# Reading a nanobody interface with FliL

The target is the flagellar protein FliL from Pseudomonadota, possibly a single domain of it: MRNFWTIFTVALLIFSASAQANESKEGGSSPYAKLEVFTVNLQGLTHYLQVGIALKVSKSEVGEEVKVWNPVIRHELILLLSSQNSEELATTEGKKKVMAAIKTVINKILKLDDKEGVTDVLFESFVIQ

The starting binder is a nanobody of 124 residues: EVQLVESGGGVVQPGRSLRLSCAASGFTFSKNIMHWVRQAPGKGLEWIGNIYQGDLTAYNPSLKSLVTISRDDSTNTLYLQMNSLRAEDTAIYYCAKEDPDVVSDDILNRLDYWGKGTLVTVSS

In silico complex, binder last:
Amino acid sequence: MRNFWTIFTVALLIFSASAQANESKEGGSSPYAKLEVFTVNLQGLTHYLQVGIALKVSKSEVGEEVKVWNPVIRHELILLLSSQNSEELATTEGKKKVMAAIKTVINKILKLDDKEGVTDVLFESFVIQ
Amino acid sequence: EVQLVESGGGVVQPGRSLRLSCAASGFTFSKNIMHWVRQAPGKGLEWIGNIYQGDLTAYNPSLKSLVTISRDDSTNTLYLQMNSLRAEDTAIYYCAKEDPDVVSDDILNRLDYWGKGTLVTVSS
């Protein structure tokens, strides 16, 4: 009964008690990885998009891979977003298509399928000007 | 094994429309990003656009208003609709498959299989 798992559990409790006094542990077990805000000119250059994107990940290791591949992810998403038409992008259908394509592009970069990688894409903010 | 066969090319008058088709086989078409590329006489390869799984497309900004890419996953067919054709649209048009394992900022370097192309001639 007193094995590796019990010792690990006690260590977590001690770490949690220390966190109440001075929070320094990683941000918990959040299933989300947030990307820095994108600002891109849209097709035709008469409008621009500012968008905040959060990625739901299957496990925290995927979130770490998102950080590792961040420059490539940002490059591909800038290309994807800047090619979009502002009128279509303003619709609910246009946003759903973009979210689906973002998921596909990121999972291709990570070499993971949709169940093992990014499982969902959320817009935290979405402004066309 | 992997085959991409373009069709629908030919001679057309300026201002007309033309739809090209690309029949795909030898891979799971619905899981692959597909591209159109063209090469005008004496010029380099010009990326036209791509289509992701589903209906999301991205286009070369200089061609956006002239072209529409679509796909039919039930028939493994990629389409390129071209409108208001001009003499400068004379080119060989290629269908291409993206390699899921290649990451590059050069789109053309990501394309592993190409069709033989179909010639479109826009005669004035």

The site on FliL is mostly helical. It offers nonpolar side chains such as L80, V98, A101, V105 and I109, alongside polar and charged ones such as H75, E76, K97, T104 and K108. Target loops add Q43, Q84, N85 and K111. Numbering runs sequentially along each chain and follows no antibody scheme.

All structures here are predicted, and every binding outcome is computed from them rather than measured. Each step makes one mutation in the incumbent, the best design so far, and compares the variant with it. The first incumbent is the starting nanobody, which has no reliable pose on FliL.

## 1. D55G

The D55G variant's predicted affinity rises far above the incumbent's. The nanobody now takes a defined pose, with G55 of CDR2 just grazing target K97. Since glycine adds almost no contact, the likely benefit is the removal of an ill-fitting carboxylate, or extra backbone freedom for the loop. D55G is carried forward.

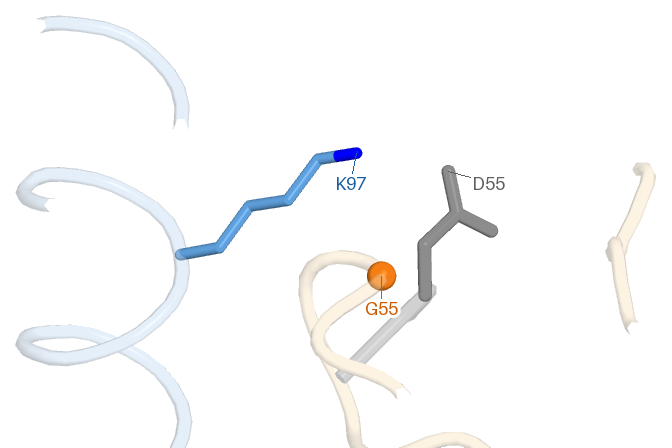
D55G beside target K97, with the old side chain in gray, the new residue in orange and the target's residues in blue. Only one of the repeated predictions is pictured each time, with dashes for its possible hydrogen bonds; the text goes by what most predictions agree on, which may be fewer bonds.

## 2. L56Q

Following L56Q, predicted binding is greatly reduced. In the incumbent, this CDR2 leucine nestles against target L80, Q84, K97, V98 and A101; with glutamine, the binder can no longer be placed with confidence. The two side chains are similar in size, which suggests that this largely nonpolar patch is a poor home for an amide. L56 stays.

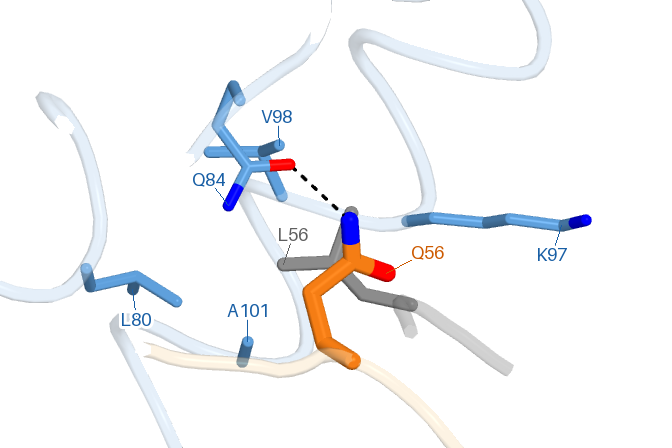
L56Q with target L80, Q84, K97, V98 and A101.

## 3. V103L

As for V103L, the binder is predicted to bind better. Valine at this CDR3 position rests on target I109, while leucine, one carbon longer, also reaches K108. Elsewhere, binder Y59 gains a backbone hydrogen bond to target Q43, and binder R110 comes near the like charge of target K108. The wider packing plausibly outweighs any repulsion. The incumbent now carries D55G and V103L.

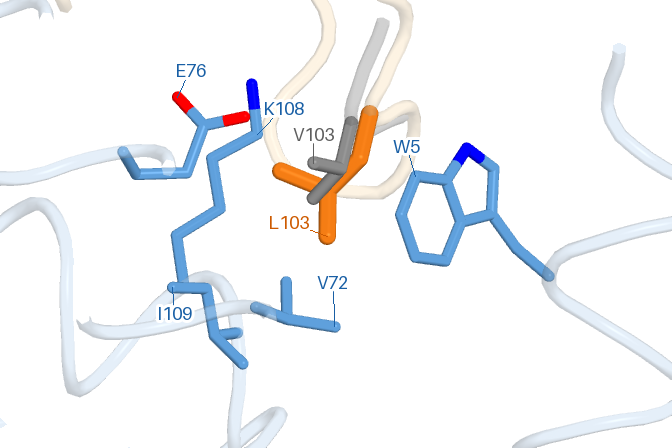
V103L with target W5, V72, E76, K108 and I109.

## 4. E98W

Swapping in E98W is expected to leave a weaker binder. The CDR3 glutamate forms a salt bridge with target K108; tryptophan instead lies against E76 and K108, and the pose shifts. Binder Q53 and P100 gain packing on target T104 and K108 respectively, and binder D101 pairs with target K111. However, binder I33 leaves target T104, and binder D99 and V102 lose their backbone hydrogen bonds to K108. The new contacts apparently cannot replace the polar network around that lysine, so E98 stays.

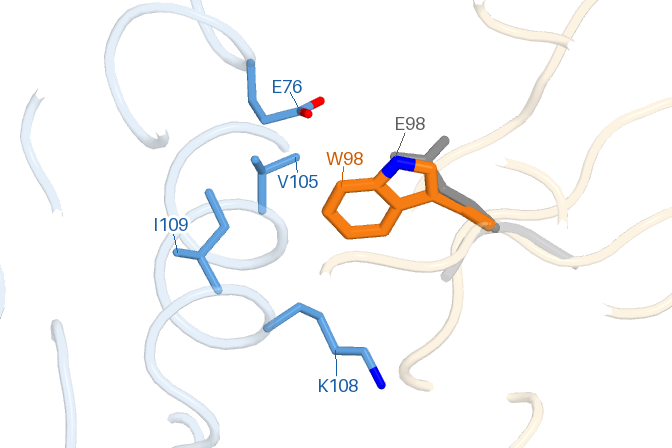
E98W with target E76, V105, K108 and I109, the old binder laid onto the new pose.

## 5. D101E

The prediction for D101E places it about level with the incumbent. Aspartate at this CDR3 position only brushes target K111, and the longer glutamate brushes K108 and K111. The charge is unchanged and neither side chain engages firmly, which fits the neutral result. The incumbent keeps D101.

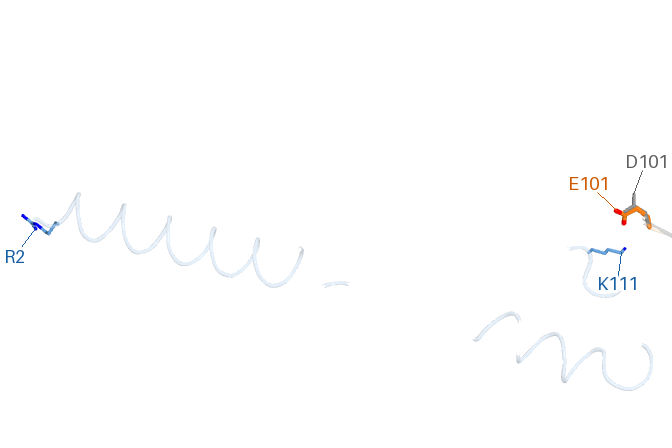
D101E with target R2 and K111.

## 6. L103S

With L103S in place, the modelled binder falls far short of the incumbent. Leucine leans on target K108 and I109, whereas the small, polar serine makes no lasting contact. Binder Q53 gains packing on target T104, and binder R110 is no longer close to target K108, but neither change seems to offset the lost nonpolar contact. L103 is retained.

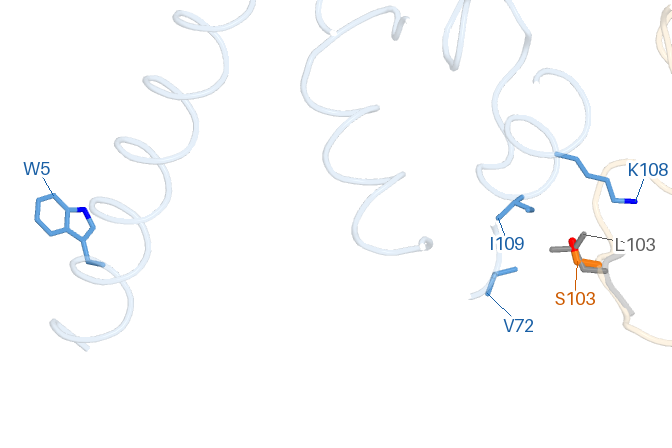
L103S with target W5, V72, K108 and I109.

## 7. D101Q

The D101Q variant's computed affinity stays roughly level with the incumbent's. A glancing contact with target K111 becomes a backbone hydrogen bond, while the one between binder Y59 and target Q43 disappears. These changes may cancel, or both may be minor. Either way, the negative charge at binder position 101 looks dispensable. The mutation is not carried forward.

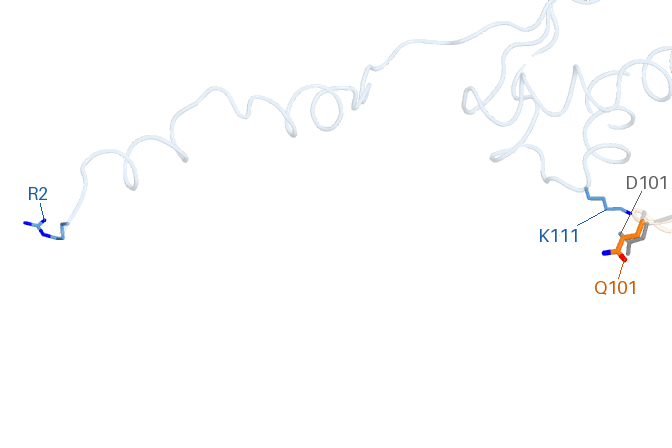
D101Q with target R2 and K111.

## 8. R110W

Following R110W, modelled binding drops sharply. The CDR3 arginine forms a salt bridge with target E76, although it also sits near the positive K108. Tryptophan removes both the attraction and the repulsion, and no dependable pose remains. The bridge probably matters more than the nearby like charge, though the bulky ring may also fit badly. R110 stays.

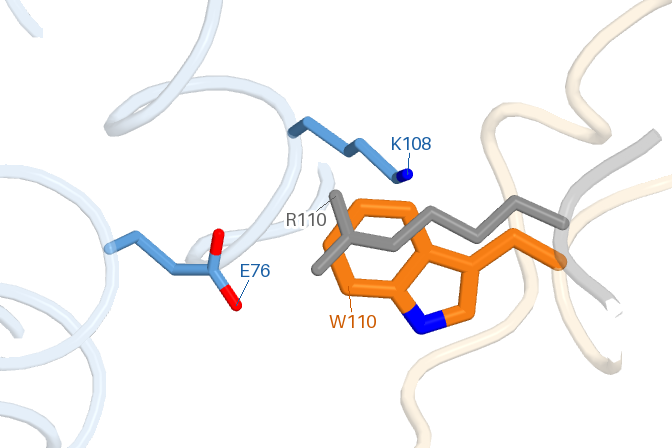
R110W with target E76 and K108.

## 9. Y52K

As for Y52K, the binder ends up with far worse predicted binding. The CDR2 tyrosine covers target L80, A101 and V105, all nonpolar, and the lysine variant has no convincing pose. A broad aromatic ring suits such a surface, while lysine would presumably have to bury its charge without a partner. Y52 is kept.

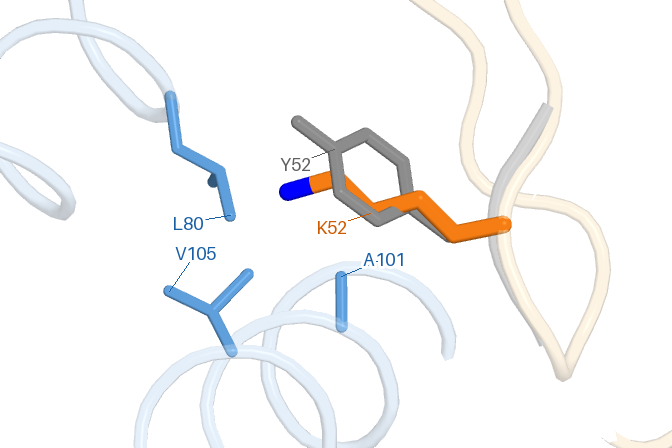
Y52K with target L80, A101 and V105, the variant laid onto the earlier design's pose.

## 10. Y59W

Swapping in Y59W is predicted to weaken binding. This CDR2 tyrosine has a backbone hydrogen bond to target Q43, whereas tryptophan only skims Q43 and S83. Step 7 loses the same bond at no net cost, so the bond alone may not explain the result; the larger ring may also be harder to accommodate. The incumbent is unchanged.

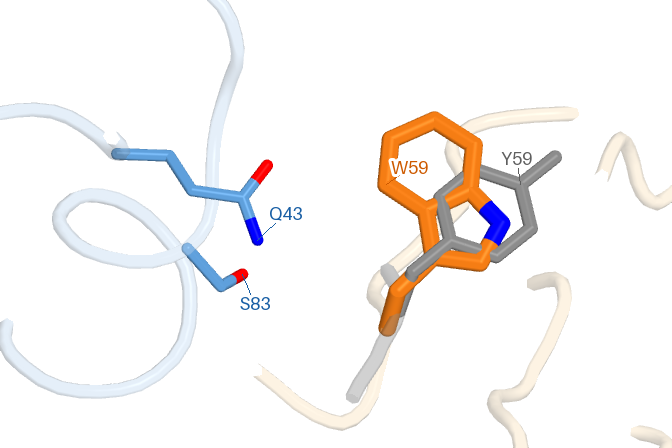
Y59W with target Q43 and S83.

## 11. D101P

The prediction for D101P places it far below the incumbent. Proline trades a light touch on target K111 for packing against I109, and the pose moves. Binder Q53 gains contact with target T104 as binder I33 loses it, and target K108 loses its salt bridge with binder E98 and its backbone hydrogen bond with binder D99. Since glutamate and glutamine are tolerated here, the likely cause is proline's constrained backbone reshaping CDR3. D101 remains.

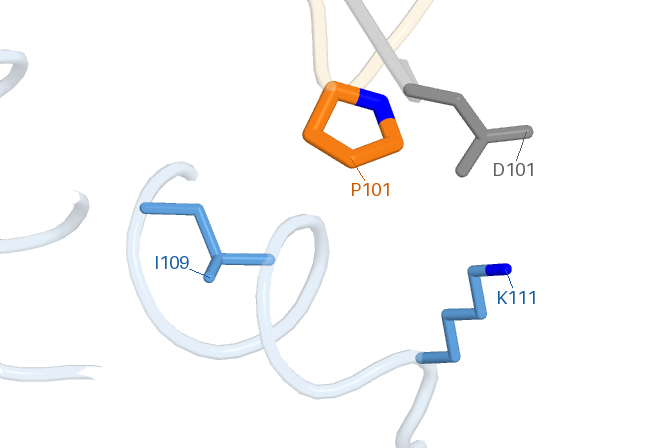
D101P with target I109 and K111, the old binder laid onto the new pose.

## 12. D105P

With D105P in place, the binder is expected to underperform the incumbent. The CDR3 aspartate hydrogen-bonds to target H75 while lying near the negative E76. Proline keeps no steady contact, although binder Q53 gains packing on target T104. The cost could come from the missing hydrogen bond or from a stiffer loop, and this variant cannot separate the two. D105 stays.

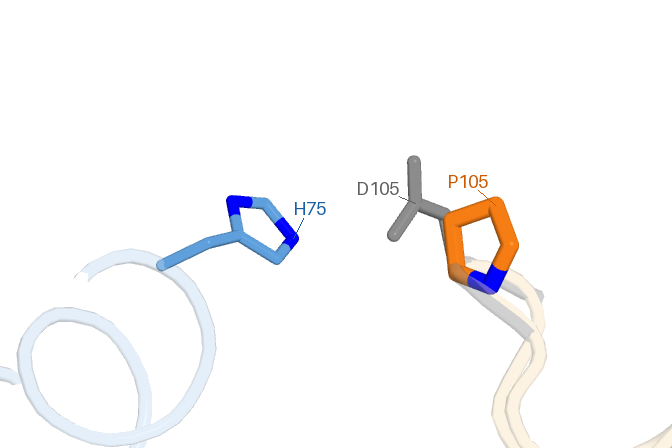
D105P with target H75.

## 13. Q53P

The Q53P variant's predicted affinity rises above the incumbent's. The CDR2 glutamine makes only fleeting contact with target A100, A101, T104 and D114, while proline settles against T104. Binder Y59 loses its backbone hydrogen bond to target Q43. The compact ring probably supplies firmer packing and may steady this loop, so proline has to be judged position by position. Q53P joins D55G and V103L in the incumbent.

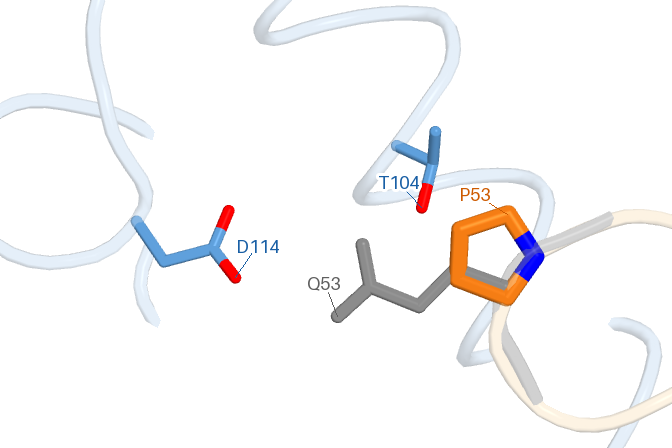
Q53P with target T104 and D114.

## 14. L103V

Following L103V, computed binding is reduced. Valine still packs against target K108 and I109, and binder R110 is no longer near the like charge of K108, so the contacts do not readily explain the loss. The ranking does agree with step 3, and leucine may simply fill the space more fully. L103 is kept.

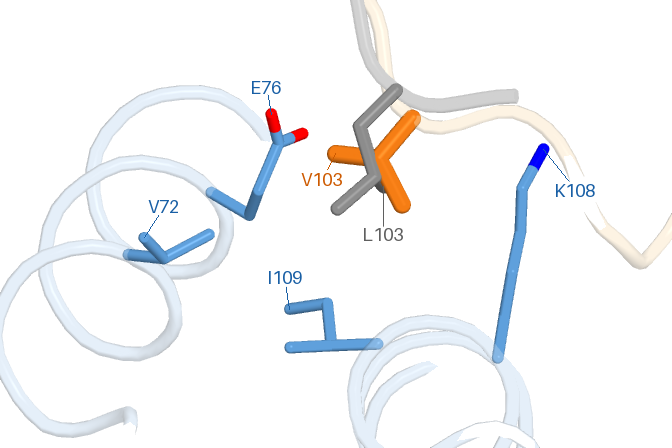
L103V with target V72, E76, K108 and I109.

## 15. E98D

As for E98D, the binder is predicted to bind about as well as before. Aspartate is one methylene shorter than glutamate but preserves the salt bridge with target K108. Read alongside E98W, this suggests that the position needs a negative charge more than an exact length. The incumbent retains E98.

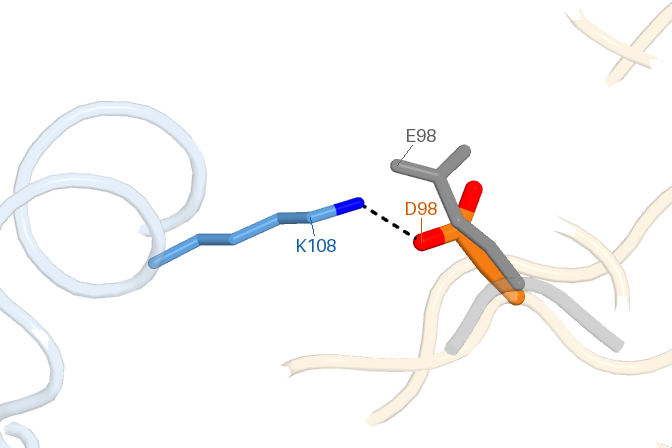
E98D with target K108.

## 16. L103Y

Swapping in L103Y is expected to give a weaker binder. Where leucine packs against target K108 and I109, tyrosine only grazes these and E76. A bigger side chain does not guarantee more packing: the flat, rigid ring seems to match this surface less well than a branched aliphatic chain. The mutation is set aside.

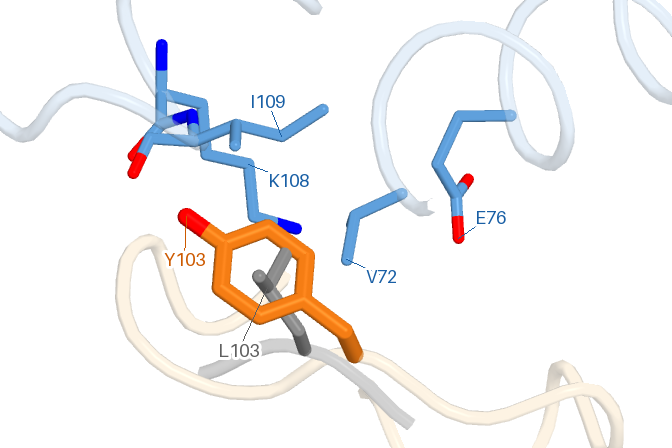
L103Y with target V72, E76, K108 and I109.

## 17. L56Q

The prediction for L56Q, now made alongside P53 and L103, places it far below the incumbent. Leucine again lies against target L80, Q84, K97, V98 and A101, and glutamine again leaves the pose uncertain. The mutations adopted since step 2 evidently do not relieve the dependence on this leucine, which stays.

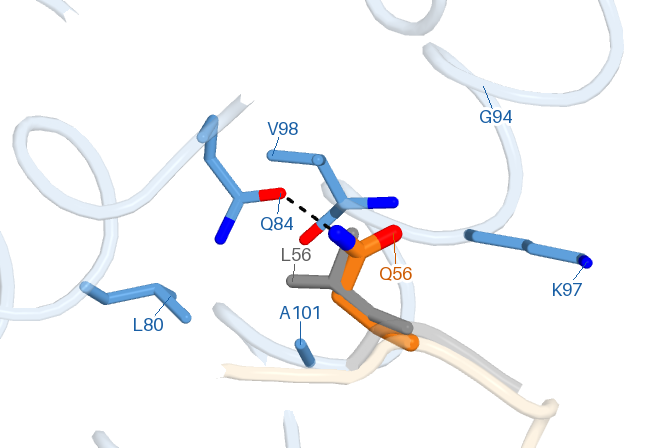
L56Q with target L80, Q84, G94, K97, V98 and A101.

## 18. L56V

With L56V in place, the modelled binder trails the incumbent by a wide margin. Valine holds on to target K97, V98 and A101 but no longer reaches L80 or Q84. Binder D105 also ceases to sit near the like charge of target E76, without rescuing the variant. Together with L56Q, this implies that the position needs both nonpolar character and reach. L56 is retained.

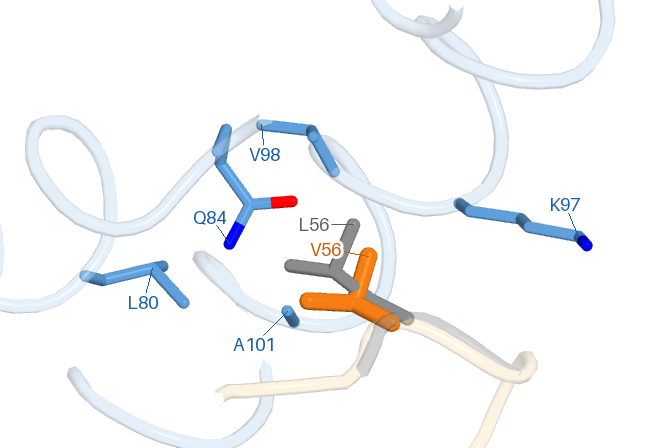
L56V with target L80, Q84, K97, V98 and A101.

## The final design

The best design of the series carries Q53P, D55G and V103L. It has a confidently modelled interface, and its predicted binding is far better than that of the start.

Its sequence is: EVQLVESGGGVVQPGRSLRLSCAASGFTFSKNIMHWVRQAPGKGLEWIGNIYPGGLTAYNPSLKSLVTISRDDSTNTLYLQMNSLRAEDTAIYYCAKEDPDVLSDDILNRLDYWGKGTLVTVSS

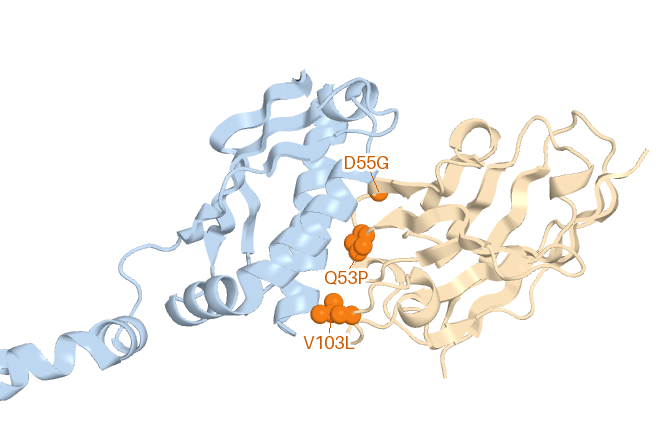
The whole final complex, with the target in pale blue, the binder in pale orange and the side chains that differ from the start as orange spheres.

## What FliL wants from a binder

In CDR2, the predictions favor close nonpolar packing: an aromatic Y52 over target L80, A101 and V105, and a leucine at 56 that spans from target L80 and Q84 to V98 and A101. Between them, they prefer proline at 53, against target T104, and glycine over aspartate at 55.

In CDR3, they favor complementary charges, with an acid at 98 for target K108 and arginine at 110 for target E76. Leucine is the best residue tried at 103, against target K108 and I109, and binder D105 supplies a hydrogen bond to target H75. Binder position 101 accepts aspartate, glutamate or glutamine.

Other binder residues support the modelled interface but are untested by mutation. I33 rests on target T104, K64 in the framework hydrogen-bonds to target Q43, and backbone hydrogen bonds link T57 to target Q84, and D99 and V102 to target K108.

The predictions disfavor lysine at binder position 52, polar or shorter side chains at 56 and 103, large aromatic replacements at 59, 98, 103 and 110, and proline at 101 or 105. Overall, they favor a binder that covers FliL's nonpolar helical patch snugly while keeping charged partners for its E76 and K108.